Scientist: The target is an Lrp/AsnC family transcriptional regulator from an Anaerolineae bacterium.

Target sequence: MAVKAYILVEVAIGRVAQVTQRIRELPNVIAADAVAGPYDVIAVVQAENAEEVGRLVMEKIHTISGVNYTLTCVAVSA

Starting minibinder: SEELEEARRELEEAIEDLKEQGGDVDEDLTLYAFEIVAERYAEQGDPEGIRAAARAFIDILRKAFEREQAS

The predicted pose of the binder on its target:
Amino acid sequence: MAVKAYILVEVAIGRVAQVTQRIRELPNVIAADAVAGPYDVIAVVQAENAEEVGRLVMEKIHTISGVNYTLTCVAVSA
Amino acid sequence: SEELEEARRELEEAIEDLKEQGGDVDEDLTLYAFEIVAERYAEQGDPEGIRAAARAFIDILRKAFEREQAS
């Protein structure tokens, strides 16, 4: 059963457009937008479960050059 | 704050509307993520930022809904 999550990303100055586009290209990412505020990118992702969301973030998002911080909001079922 | 409560209600209405159209939206999760962003704006005394946060979530949810409809 698939789960959805929000990934809030802080990005280095001057890299927001590049990082946003790289995130949009990832296979689990439904949508991603650059935003103004304390975070620079908001992404909606979908994966098989919360563990797969975590792997996507650590292996594919946080590794993009220019990503400073990520915050993952995902539901954890009992 | 009153601005936070208004922005939250706007997001809640958009979520309900998307769910009525068949959208797959986790309301509790969405509101949780929104509050994280909105609280940082509230700490900065930026009510326009709080409203912008709600709009950013509404916009990304609509994009996700449209992408899922096109699939």
């Amino acid at each position: 059963m698939a789960v959805k999550a929000y990934i809030l990303v802080e990005v280095a100055i001057g890299r927001v457009a590049q990082v946003t586009q790289r995130i949009r290209e990832l296979p689990n990412v439904i949508a991603a937008d650059a935003v103004a505020g304390p975070y620079d990118v908001i992404a909606v992702v979908q994966a098989e479960n919360a563990e797969e969301v975590g792997r996507l973030v650590m292996e594919k998002i946080h590794t993009i050059s220019g990503v400073n911080y990520t915050l993952t909001c995902v539901a954890v079922s009992a | 704050s009153e601005e936070l409560e208004e922005a939250r209600r706007e997001l809640e209405e958009a979520i309900e509307d998307l769910k009525e159209q068949g959208g797959d939206v986790d309301e509790d999760l969405t509101l949780y993520a929104f509050e994280i962003v909105a609280e940082r704006y509230a700490e900065q005394g930026d009510p326009e930022g709080i409203r912008a946060a709600a709009r950013a979530f509404i916009d990304i949810l609509r994009k996700a809904f449209e992408r899922e409809q096109a699939s």

Colleague: All structures and shifts in binding here are computed predictions, with no measurement to confirm them.

Scientist: What happens on changing the binder's Tyr41 to Val? In helix 2, the tyrosine lies against target Gly37 and Pro38 and hydrogen-bonds to the backbone of Ala36 and Gly37.

Colleague: The design is predicted to bind more tightly than the starting one, so Val41 is carried forward. It touches only target Pro38. A compact side chain may fit this loop more easily, though the contacts alone don't explain the gain.

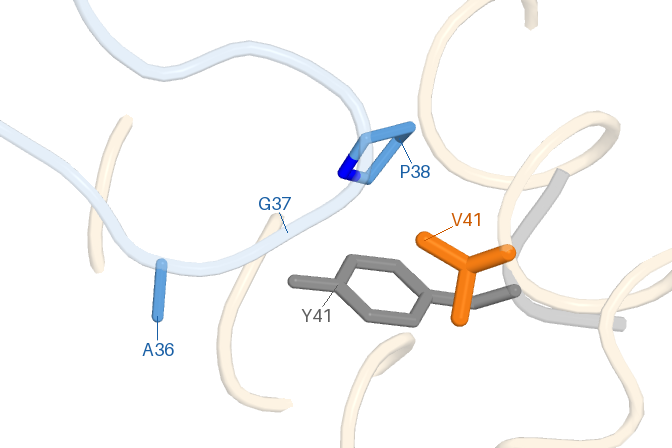
Binder Tyr41 to Val beside target Ala36, Gly37 and Pro38, with the old side chain gray, the new one orange and target residues blue. In every panel, a dashed line is a polar contact in that particular model; a bond that most other predictions lack is treated as absent in the text.

Scientist: How about Ile60 to Arg with Lys63 to Arg, in binder helix 3? Ile60 covers target Ala31, Ala32, Asp33, Ile42 and Val44. Lys63 forms a salt bridge with target Asp33, near the like-charged Arg24.

Colleague: That pair underperforms the best design so far by a wide margin in silico and is dropped. No reliable pose emerges, so its contacts are unknown. Burying a charge on those largely nonpolar strands could be costly, but neither change is isolated here.

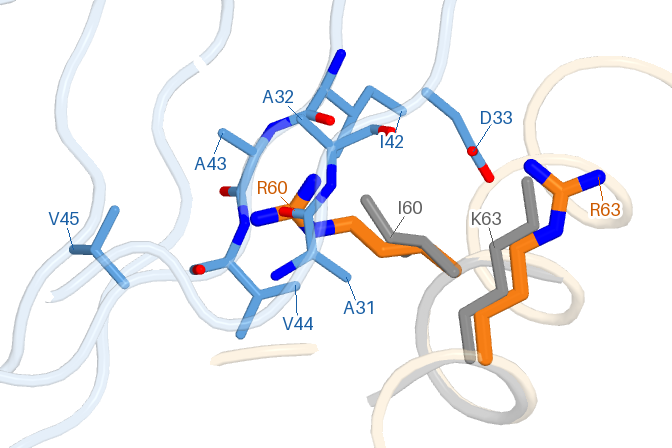
Binder Ile60 to Arg and Lys63 to Arg, overlaid on the earlier pose near target Ala31, Asp33, Ile42 and Val44.

Scientist: And Asp59 to Arg with Ile60 to Leu? Binder Asp59 only grazes target Asp33, while Ile60 sits on that same strand patch.

Colleague: Tighter binding is predicted, and both changes stay. Arg59 forms a salt bridge with target Asp33. Leu60 keeps isoleucine's partners and adds target Tyr6 and Ala43, while binder Ala64 now meets target Ile30. Better charge pairing, a closer nonpolar fit or both may be responsible.

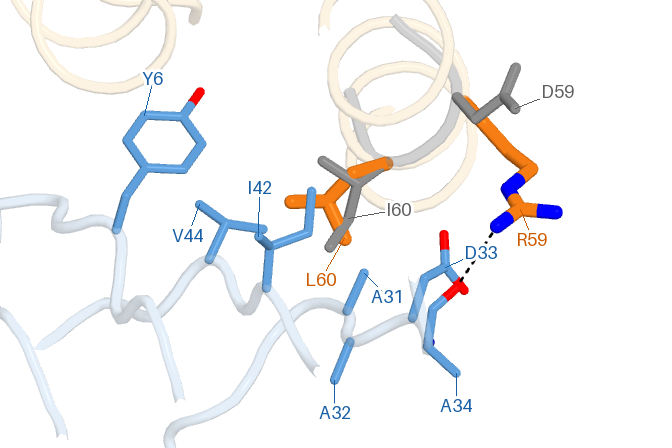
Binder Ile60 to Leu and Asp59 to Arg, with target Tyr6, Ala31, Asp33, Ile42 and Val44.

Scientist: Binder Ala64, in helix 3, now rests on target Ile30. What does Ala64 to Glu do?

Colleague: It is predicted to bind much more weakly, so alanine remains. The binder can't be placed with confidence. My inference is that a longer, charged side chain fits poorly beside the target's nonpolar Ile30.

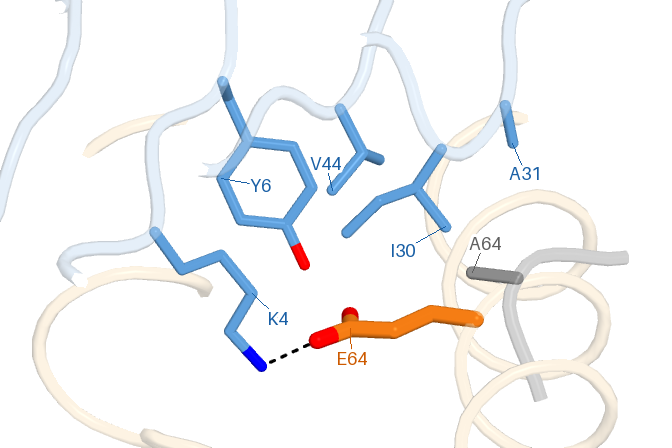
Binder Ala64 to Glu among target Lys4, Tyr6, Ile30, Ala31 and Val44.

Scientist: Consider Phe57 to Tyr with Glu68 to Ile, also in binder helix 3. Phe57 touches target Tyr6 and Ile42, and Glu68 pairs with target Lys4 while leaning on Ile30.

Colleague: In silico this design underperforms badly, and neither change is kept. Without a trustworthy pose, the cause is uncertain. It could be a hydroxyl buried in a nonpolar spot, the removal of a salt bridge, or both.

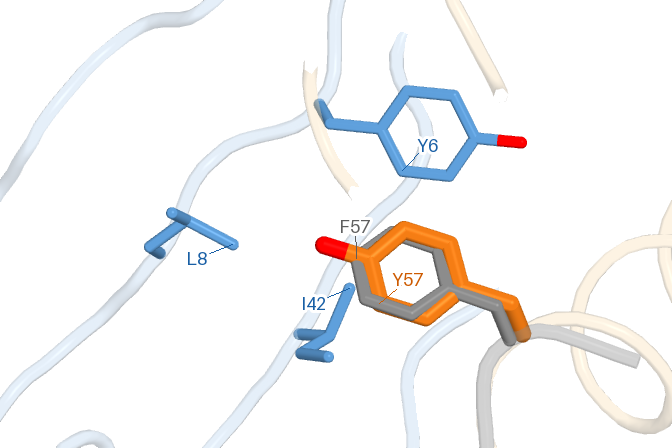
Binder Phe57 to Tyr near target Tyr6, Leu8 and Ile42.

Scientist: What of Ala33 to Val with Arg40 to Tyr, in binder helix 2? Ala33 sits against target Tyr6 and Cys73. Arg40 makes a salt bridge with target Glu10, touches Pro38 and Tyr39, and hydrogen-bonds to Tyr39.

Colleague: Predicted binding is far weaker, so both are discarded. Val33 adds target Leu8, while Tyr40 touches only target Gly37 and Pro38. Binder Tyr32 loses target Cys73, and binder Val37 loses target Leu8 and Tyr39. The missing salt bridge may matter, or the extra bulk may displace the helix.

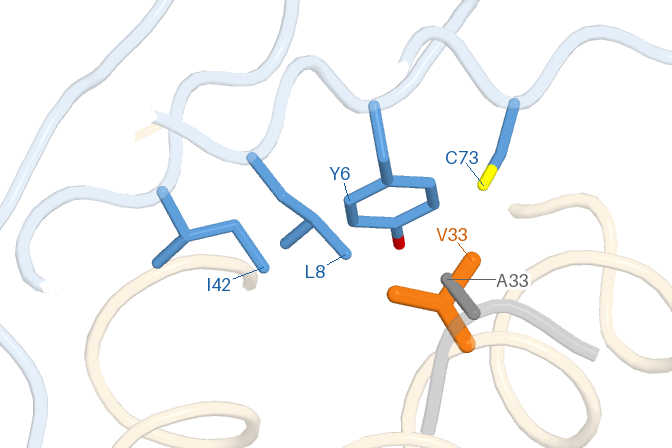
Binder Ala33 to Val with target Tyr6, Leu8, Ile42 and Cys73.

Scientist: Suppose the only change is binder Glu68 to Lys, replacing the acid that pairs with target Lys4 and touches Ile30.

Colleague: This underperforms the best design so far in silico, and Glu68 stays. Lys68 puts a positive charge near target Lys4, so attraction probably turns to repulsion. A new contact between binder Leu29 and target Lys4 apparently doesn't compensate.

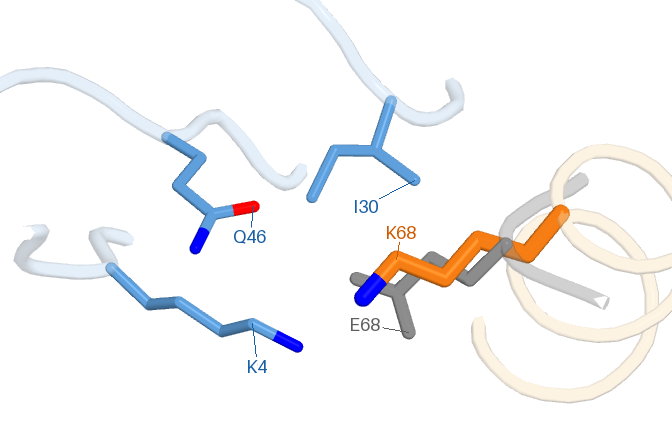
Binder Glu68 to Lys beside target Lys4, Ile30 and Gln46.

Scientist: How does the binder fare with Arg40 to Ala and Ala64 to Tyr? Arg40 engages target Glu10, Pro38 and Tyr39, and Ala64 meets target Ile30.

Colleague: It is expected to bind far more weakly, and the pair is set aside. There is no dependable pose to inspect. Alanine cannot pair with target Glu10, and tyrosine may be too large at binder position 64, so either could contribute.

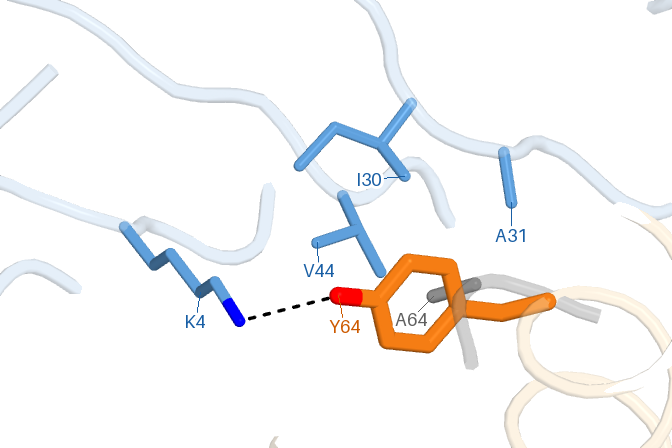
Binder Ala64 to Tyr near target Lys4, Ile30, Ala31 and Val44.

Scientist: What about binder Leu60 to Met alone? Leucine spans target Tyr6, Ala31 through Asp33, and Ile42 through Val44.

Colleague: Methionine underperforms heavily in silico, so leucine is retained. Met60 loses target Ala31 through Asp33. Binder Val37 also leaves target Pro38, and binder Glu68 leaves target Ile30. Being nonpolar seems insufficient here, and leucine's branched shape probably fills the patch better than a flexible, unbranched chain.

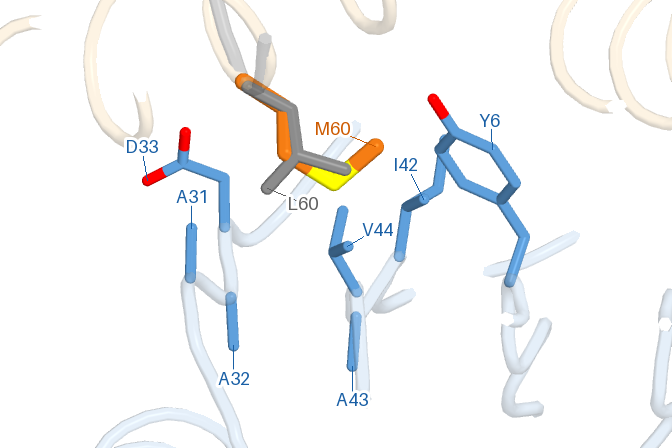
Binder Leu60 to Met over target Tyr6, Ala31 through Asp33, and Ile42 through Val44.

Scientist: In a binder loop, Asp24 holds target Lys4 through a salt bridge and a backbone hydrogen bond. What follows from Asp24 to Trp?

Colleague: Much weaker binding is predicted, and the change is rejected. Trp24 keeps the backbone bond and lies against target Lys4, but the salt bridge is gone. Binder Leu61 gains target Tyr6, while binder Glu68 loses target Ile30. Ring packing seems a poor substitute for an opposite charge.

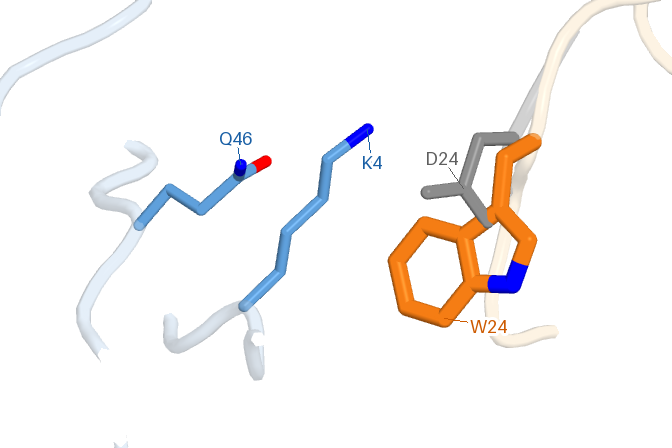
Binder Asp24 to Trp beside target Lys4 and Gln46.

Scientist: And if Leu60 to Met comes with Ala64 to Leu? Those binder residues cover the target's strand patch and Ile30, respectively.

Colleague: The combination strongly underperforms in silico and isn't adopted. Leu64 reaches target Ile30, Ala31 and Val44, but Met60 lacks target Tyr6 and Ala43, and binder Glu68 loses target Ile30. Methionine alone was already costly, so Leu64 offers no rescue, though its own effect is unclear.

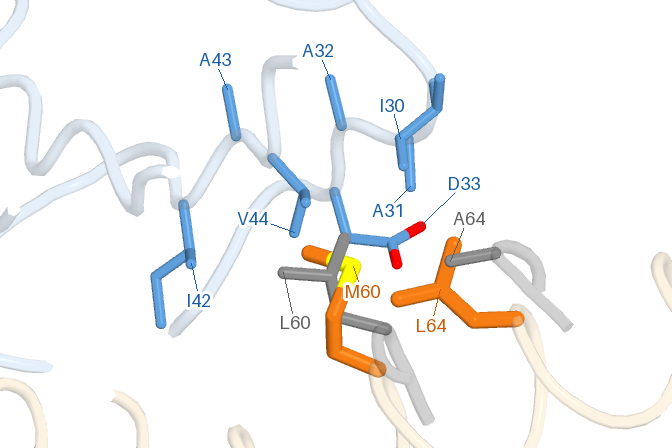
Binder Leu60 to Met and Ala64 to Leu, with target Ile30 through Asp33 and Ile42 through Val44.

Scientist: Take Gln44 to Asn with Lys63 to Arg. Gln44, in binder helix 2, just brushes target Pro38. Binder Lys63 lies against target Asp33 and pairs with it, close to Arg24.

Colleague: Predicted binding is essentially unchanged, so the best design so far stands. Asn44 has no lasting target contact. Arg63 now rests on target Ala31, still paired with Asp33 and near Arg24. Either positive residue seems acceptable, which points to Arg60 as the likelier problem in the earlier double-arginine design.

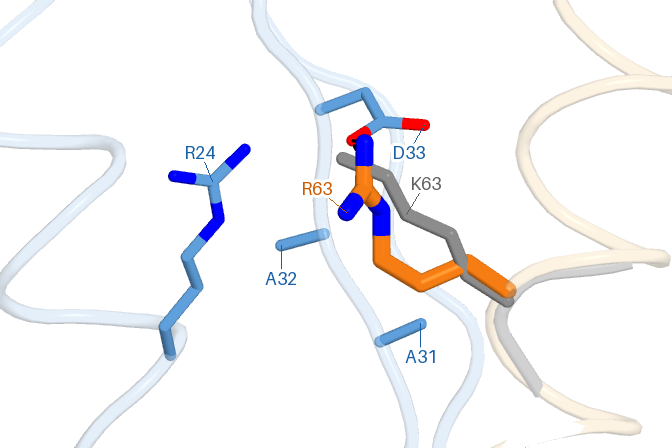
Binder Lys63 to Arg near target Arg24, Ala31, Ala32 and Asp33.

Scientist: What comes of Arg40 to Lys with Arg67 to Val? Binder Arg40 has its contacts with target Glu10, Pro38 and Tyr39. Arg67, in binder helix 3, hydrogen-bonds to the backbone of target Ile30.

Colleague: This outperforms the best design so far in silico, and both changes are carried forward. Lys40 keeps the salt bridge and packing but gives up the hydrogen bond to target Tyr39. Val67 trades its predecessor's hydrogen bond for packing against target Ile30. Preserving the charge pair while adding nonpolar contact may help, but the credit can't be divided.

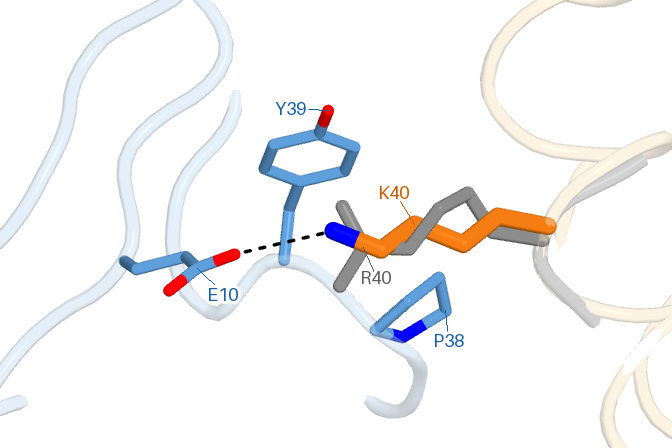
Binder Arg40 to Lys with target Glu10, Pro38 and Tyr39.

Scientist: How about Ala64 to Asp with Glu68 to Gln? Binder Ala64 now only skims target Ile30, Ala31 and Val44, and binder Glu68 pairs with target Lys4.

Colleague: That design is predicted to bind far more weakly and goes no further. Asp64 forms a salt bridge with target Lys4, but Gln68 hardly reaches that lysine, and binder Asp24 loses its own bridge to it. The new pairing may be a poor trade, or an acid may be unwelcome beside target Ile30.

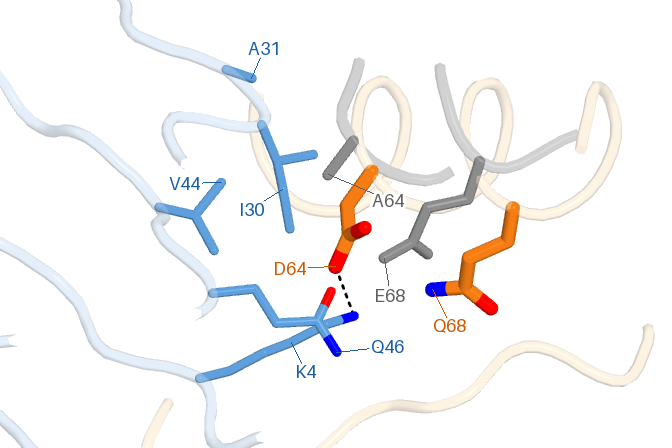
Binder Ala64 to Asp and Glu68 to Gln, near target Lys4, Ile30, Ala31, Val44 and Gln46.

Scientist: And Glu16 to Arg with Ala56 to Val? Glu16, in binder helix 1, makes no consistent target contact, while Ala56, in helix 3, touches target Val35.

Colleague: Together they underperform sharply in silico, so neither stays. Arg16 remains off the interface, Val56 still touches target Val35, and binder Leu60 loses target Ala43. Valine might nudge the helix, but these small differences don't explain so large a drop.

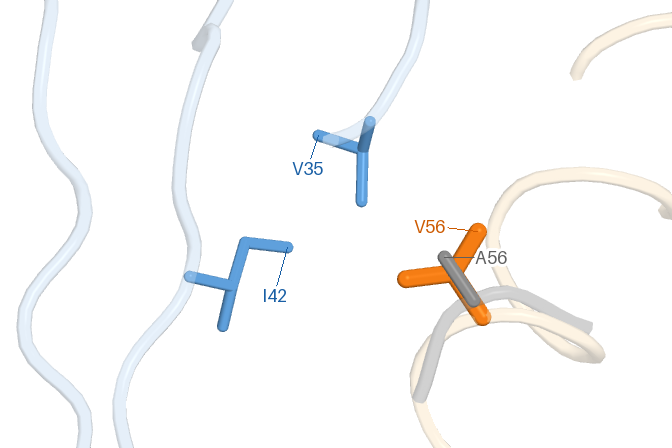
Binder Ala56 to Val beside target Val35 and Ile42.

Scientist: What about Ala52 to Ser with Phe65 to Tyr? Both lie in binder helix 3 without steadily touching the target.

Colleague: The design performs about equally in silico, and the changes aren't kept. Neither new residue engages the target, which probably explains why the added hydroxyls matter little.

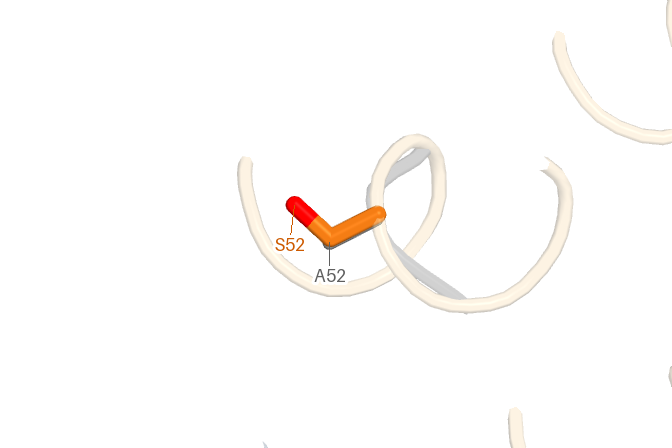
Binder Ala52 to Ser, with no target residue near enough to be drawn.

Scientist: Which design is best overall?

Colleague: The one combining Arg40 to Lys, Tyr41 to Val, Asp59 to Arg, Ile60 to Leu and Arg67 to Val. It is predicted to bind much more tightly than the start, with a confidently modelled interface.

Its sequence: SEELEEARRELEEAIEDLKEQGGDVDEDLTLYAFEIVAEKVAEQGDPEGIRAAARAFIRLLRKAFEVEQAS

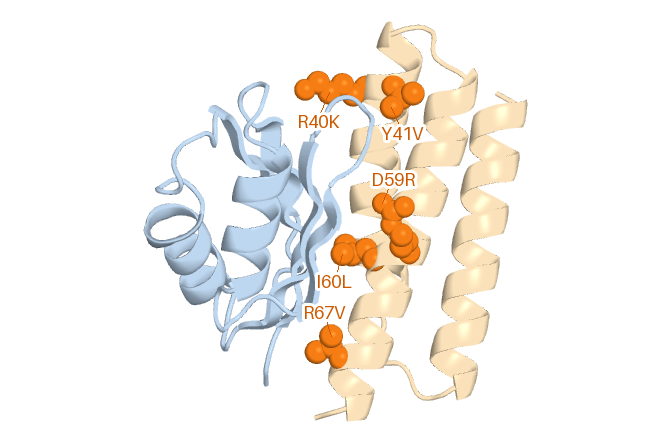
The whole final complex, with the target pale blue, the binder pale orange and side chains that differ from the start as orange spheres.

Scientist: So what does this target want from a binder?

Colleague: The predictions favor closely fitted nonpolar side chains over the target's strands. Binder Leu60 covers the patch around target Ala31, Ile42 and Val44. Binder Leu29, Ala33 and Phe57 surround target Tyr6, to which binder Thr30 hydrogen-bonds. Valine suits binder position 41, beside target Pro38, and possibly position 67, beside target Ile30.

Around that core, they favor complementary charges: binder acids at 24 and 68 for target Lys4, and positive residues at 40 for target Glu10 and at 63 for target Asp33. Binder Arg59 is less certain, as its salt bridge isn't among the final contacts.

In the binder, they argue against methionine and probably arginine at 60, tryptophan at 24, lysine at 68 and glutamate at 64. Alanine looks safest at 33, 56 and 64, although most replacements there came with another change. Hydrogen bonds at 40, 41 and 67 appear expendable, so the predictions favor putting shape and charge pairing first.